Mutating a helical minibinder against an EthD domain-containing protein

The starting design is an 80-residue minibinder that lays its second and fourth helices against an EthD domain-containing protein. All structures and binding effects here are model predictions, and experiments might show something different.

Target: MTESQPKREALLALTNPVEGKDAEFKEWYWGTHIPEILALPGFVAARRYRAADSAPDGPHRYTTIYEVEGSATEALDRLFTAGLGMSDTLDLTTLVMIPLVAEG

Starting binder: NLAKELRKKYSPNALFNLLFRQIVIDVQELLEETGGNVDEETVVEKVRELLEEFEQPDSRINFAIFIVRFLIRVYRRKHQ

A model of the two together, with the target as the first chain:
Amino acid sequence: MTESQPKREALLALTNPVEGKDAEFKEWYWGTHIPEILALPGFVAARRYRAADSAPDGPHRYTTIYEVEGSATEALDRLFTAGLGMSDTLDLTTLVMIPLVAEG
Amino acid sequence: NLAKELRKKYSPNALFNLLFRQIVIDVQELLEETGGNVDEETVVEKVRELLEEFEQPDSRINFAIFIVRFLIRVYRRKHQ
Repeated sequence: MTESQPKREALLALTNPVEGKDAEFKEWYWGTHIPEILALPGFVAARRYRAADSAPDGPHRYTTIYEVEGSATEALDRLFTAGLGMSDTLDLTTLVMIPLVAEG
Repeated sequence: NLAKELRKKYSPNALFNLLFRQIVIDVQELLEETGGNVDEETVVEKVRELLEEFEQPDSRINFAIFIVRFLIRVYRRKHQ
């Protein structure tokens, strides 16, 4: 047992489905895409969120927070080069991905 | 120049997100205007040149190119 564990970094993924494709997007994103990302080095878990009904105006309906072992910046670079499949149900014009480091 | 000014104003990640969004929009508009009659490699090279001008790292350039190829190929499948 160590006195401390390595701090986990994170990758924040902000996404919208293409209009009218919410169900198809979720089926692909949760059923295929997230599992493929979790198979990449450094991605150890994913937590999936939907915009709360109390705040429907936000710019992104779906958020995924990936728990990352090691550098989130390097993990994002690996994701960018992995050549994972893409779906035309994801609105690519609003996709945002942000690596995060632990602040405490 | 404009690329230099924008690199001073935005973080590297924010700049990529801005450029990527504009690239996707522009490619989709091009596909609609031409009915998909584009030379894929010409479009890819223009995107590469743009991102190199903004000094984006190779990993992000390669991702953007992958997405551009995806957009072209999806458009052609849906309209044939």

From helix 2, binder N13 and R21 hydrogen-bond to the backbone of target M97 and T93, while F16 rests on target F80, and V24 and I25 cover the target's L92–T93 stretch. From helix 4, S59 hydrogen-bonds to target D77, and R60 and F63 lean on F80. Binder I67, F70 and V74 follow the target loop from M86 to L92, and K78 pairs with its D88. Each trial mutates the best design so far, called the reference.

The first trial, I67L, is predicted to behave as a compromised binder. Leucine meets target M86 and L92 from helix 4 just as isoleucine does, but binder F70 loses touch with L92. Both side chains are hydrophobic, so the difference may lie in shape.

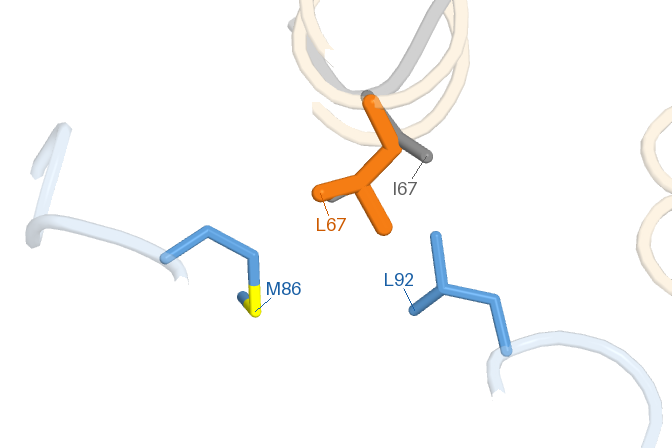
I67L beside target M86 and L92, with the old side chain gray, the new one orange and target residues blue. These views use one predicted model apiece and draw its polar contacts as dashes; the text follows the consensus of the predictions, so the two can differ.

For R21E/S59R, predicted affinity is far lower than the reference's. The variant has no reliable docked position. Glutamate cannot donate arginine's hydrogen bond to the target T93 backbone, and arginine may be too long for serine's place beside target D77, despite the favorable charge. Either mutation could be responsible.

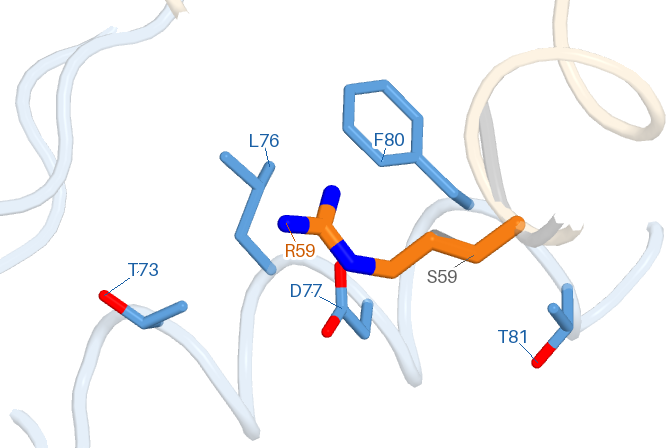
S59R overlaid on the reference pose, near target L76, D77, F80 and T81.

Against the target, the F66H form is predicted to perform better than the reference. The phenylalanine on helix 4 only grazes target L84 and M86, whereas histidine sits against G83 and hydrogen-bonds to the L84 backbone. Binder F63 also gains contact with target M97. A ring with polar nitrogens seems to suit this loop's exposed backbone, and F66H is carried forward.

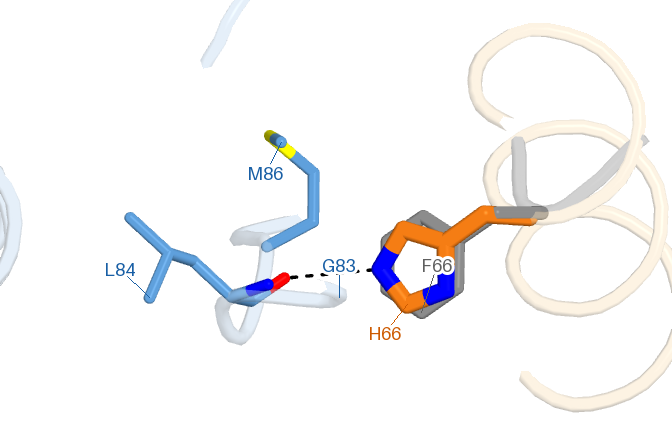
F66H with target G83, L84 and M86.

The binder bearing I25N/I67M underperforms the reference in the prediction. Asparagine still lies on target T93, and methionine on M86 and L92, while binder L71 gains contact with L92 and F70 loses it. The mutations are not separated, though this is another setback involving replacement of I67.

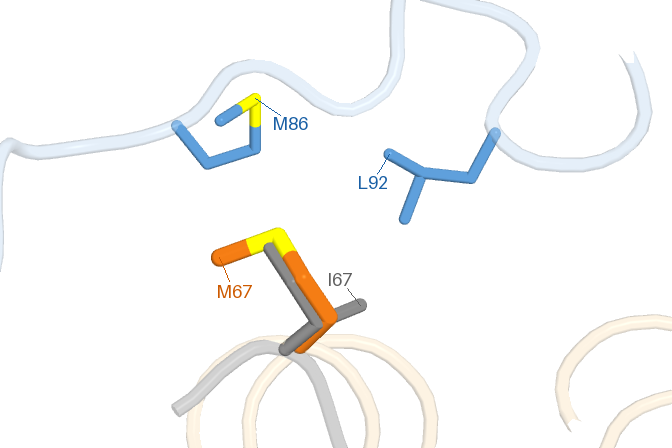
I67M with target M86 and L92.

Variant F20L/F70M is modelled as a severely compromised binder. Its placement on the target is uncertain. Binder F20, on helix 2, only brushes target L92 and L95, but F70 spans M86, S87, D88 and L92. Removing both rings could cost interface coverage, internal packing or both.

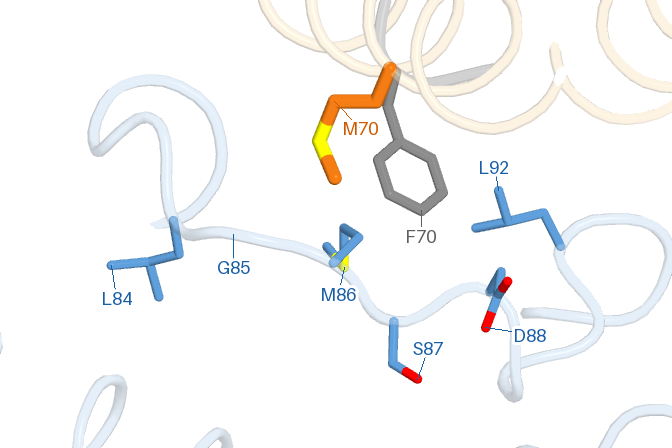
F70M with the target loop from L84 to D88, and L92.

With N13H/S59D, expected affinity falls below the reference's. Position 13 is marginal in this comparison, with asparagine skimming target M97 to P99 and histidine skimming L76 and P99. Aspartate at 59 touches target D77 and F80, but replaces the hydrogen bond to D77 with a nearby like charge. Repulsion is a plausible cause, although S59D is not tested alone.

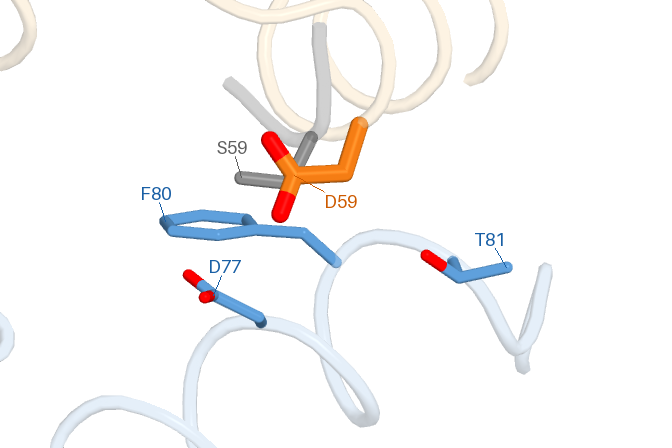
S59D with target D77, F80 and T81.

The V24W/R60L form is predicted to perform far worse than the reference. No dependable binding pose emerges. Tryptophan may crowd the spot where valine fits against target L92 and T93. Leucine gives up the salt bridge that R60 makes to target D77 in this reference, and may cover F80 differently. Their shares of the loss are unknown.

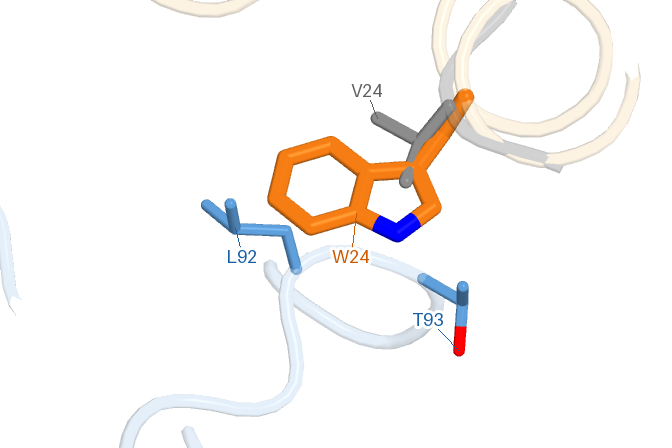
V24W overlaid on the reference pose, beside target L92 and T93.

The binder bearing E40V is expected to perform like the reference. Neither side chain at this helix 3 position makes lasting contact with the target, which fits the indifference to losing a charge. The mutation is not kept.

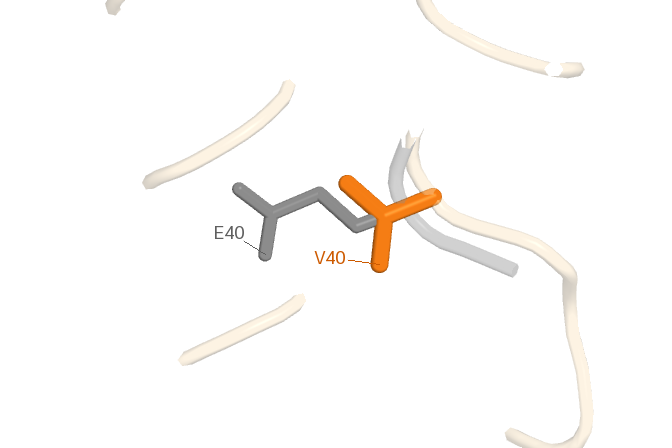
E40V, with no target residue close enough to draw.

Variant F63Y/L71I behaves in the model as an equivalent binder. On helix 4, tyrosine keeps phenylalanine's contacts with target F80 and M97. Isoleucine at 71 settles against target L92, which leucine hardly reaches, while binder F70 loses that contact. Losing the F70–L92 contact therefore need not be costly, and may not explain the I67 results. The reference stays.

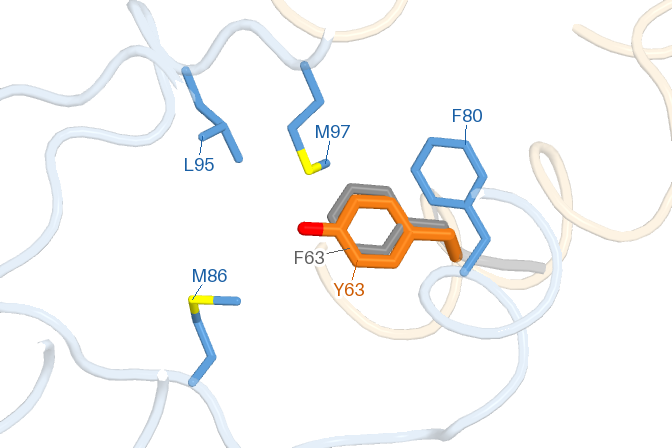
F63Y with target F80, M86, L95 and M97.

For F20E, computed affinity is lower than the reference's. Glutamate, like phenylalanine, only skirts target L92 and L95. Binder F63 and H66 gain contact with target M86, while I25 loses T93. These shifts give no clear explanation, but a charge beside two leucines, or a missing ring within the binder, could be unfavorable.

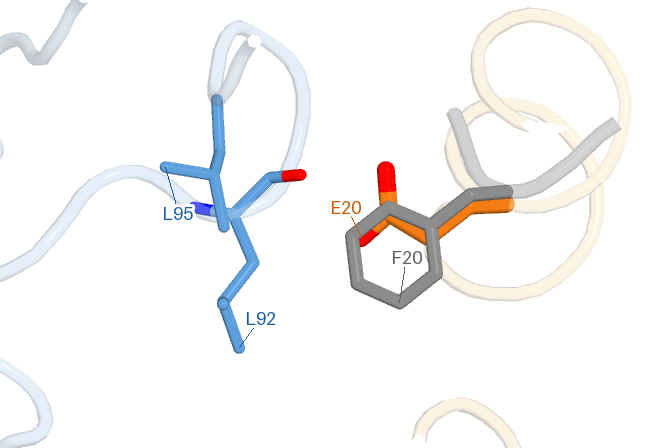
F20E with target L92 and L95.

Against the target, the T42E form is predicted to perform on a par with the reference. This helix 3 position has no consistent target contact before or after. Binder R21 loses its packing against target T93 without evident cost, and the mutation is left behind.

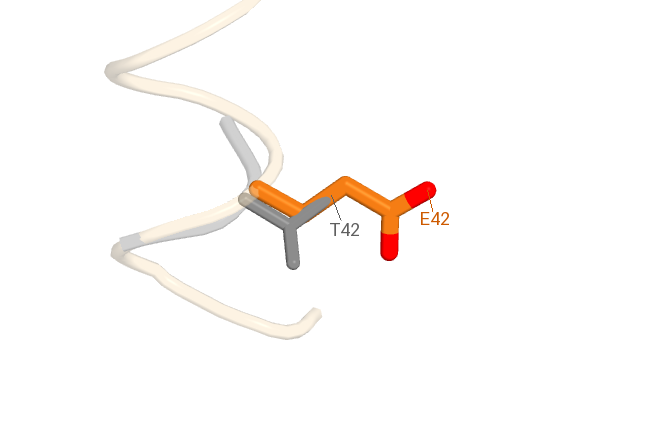
T42E, with no target residue within drawing range.

The binder bearing F63Y alone is predicted to match the reference. Either ring lies against target F80 and M97, so the hydroxyl appears to add nothing. This also suggests that L71I is roughly neutral in the earlier pair. F63 stays.

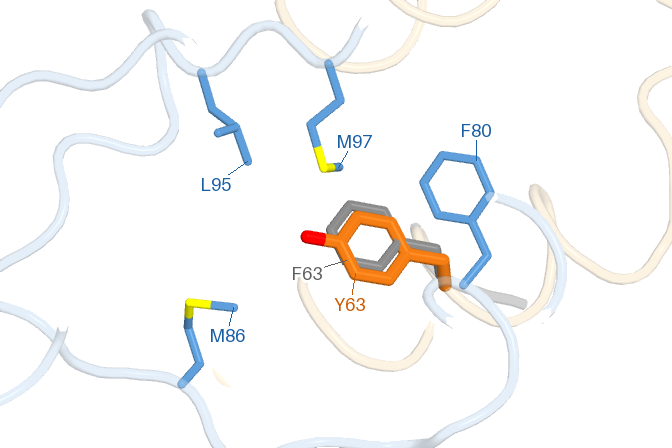
The single mutation F63Y with target F80, M86, L95 and M97.

Variant A3P/R60Y is predicted to behave as an improved binder. Position 3, on helix 1, has no stable target contact with either residue. At 60, tyrosine gives up the salt bridge to target D77 and lies across L76 as well as F80, while binder F63 loses M97. An aromatic ring on this hydrophobic patch is the likelier source of the gain, but proline's contribution cannot be excluded. Both are carried forward.

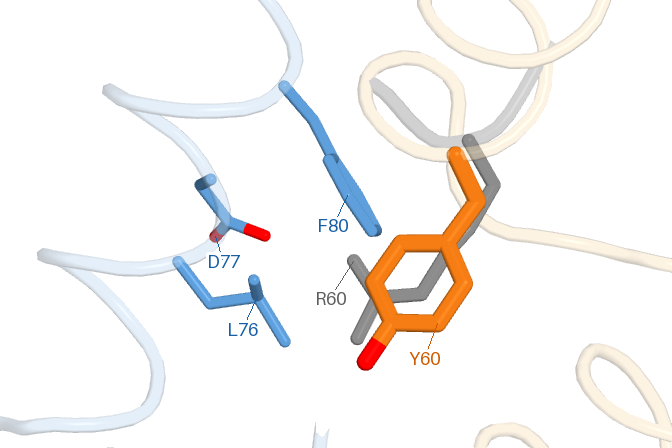
R60Y with target L76, D77 and F80.

With R7M, predicted affinity rises above the new reference's. Neither arginine nor methionine at this helix 1 position holds a target contact, so the interface does not explain the gain. An effect on the binder's own fold is possible. R7M joins the reference.

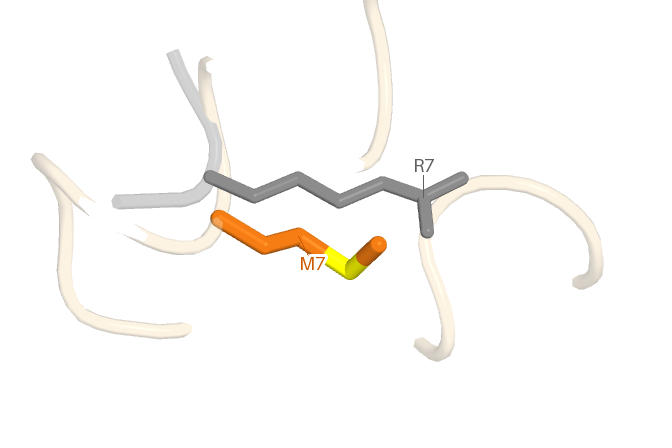
R7M, with no target residue near enough to show.

The Y60W/H66N form performs far worse than the reference in the prediction. Tryptophan retains target F80 but misses L76, and asparagine keeps neither histidine's G83 contact nor its bond to the L84 backbone. Binder S59 also loses packing on target D77, N62 its hydrogen bond to the F80 backbone, and F63 its contact with L95. Helix 4 appears to seat less well, through either mutation or both.

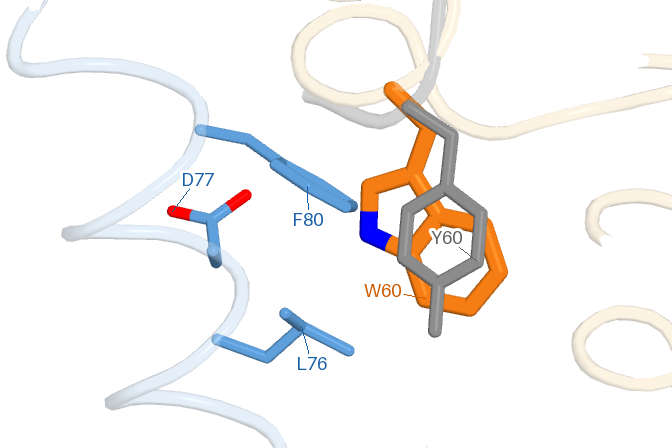
Y60W with target L76, D77 and F80.

The binder bearing F70T is predicted to underperform the reference. Threonine holds none of the ring's contacts with target M86, S87, D88 and L92. Binder V74 also loses target D88, and N62 its bond to the F80 backbone. This single mutation suggests that the broad ring helps hold helix 4 against the loop.

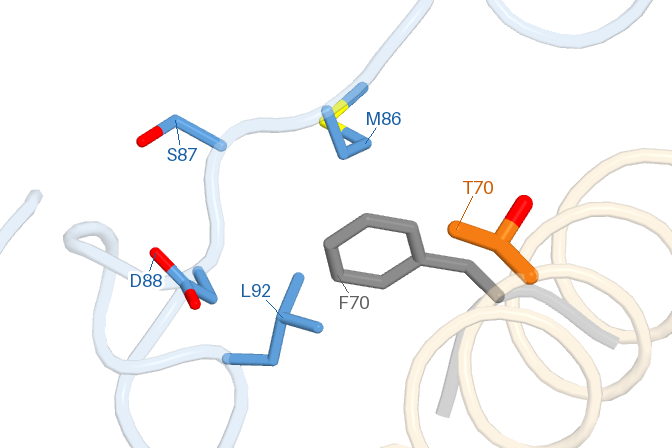
F70T with target M86, S87, D88 and L92.

The best design overall is A3P/R7M/R60Y/F66H, which has a confidently modelled interface and is predicted to bind far better than the start.

Final binder: NLPKELMKKYSPNALFNLLFRQIVIDVQELLEETGGNVDEETVVEKVRELLEEFEQPDSYINFAIHIVRFLIRVYRRKHQ

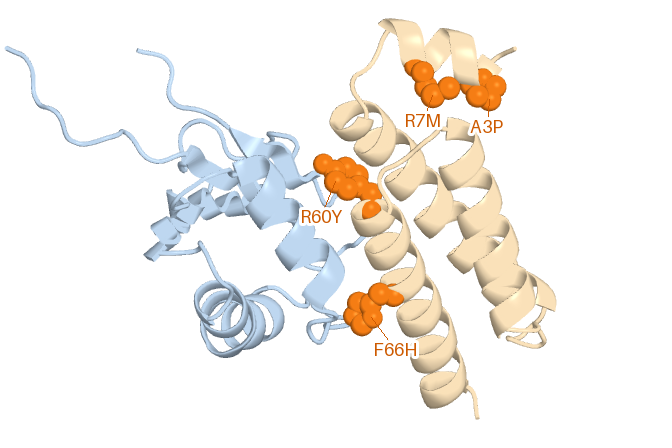
The final complex, with the target pale blue, the binder pale orange and the side chains that differ from the start as orange spheres.

The predictions favor a binder that covers two hydrophobic areas of this target, L76/F80 and M86/L92, and hydrogen-bonds to the exposed backbone around them. On the binder, that means tyrosine at 60, phenylalanine or tyrosine at 63, isoleucine at 67 and phenylalanine at 70, with histidine at 66 reaching the target L84 backbone. The best model also has binder N13, R21 and N62 bonding to the backbone of target M97, T93 and F80, a small serine at 59 beside D77, compact V24 and I25 against T93, and K78 paired with D88, though none of these is tested alone. Binder P3 and M7 are retained without a contact to explain them, and positions 40 and 42 tolerate the changes tried.

The predictions disfavor leucine at binder position 67, a small side chain at 70 and glutamate in place of F20. On the weaker evidence of paired mutations, they also argue against an acid at 21, aspartate or arginine at 59, tryptophan at 24, leucine or tryptophan at 60, and asparagine at 66.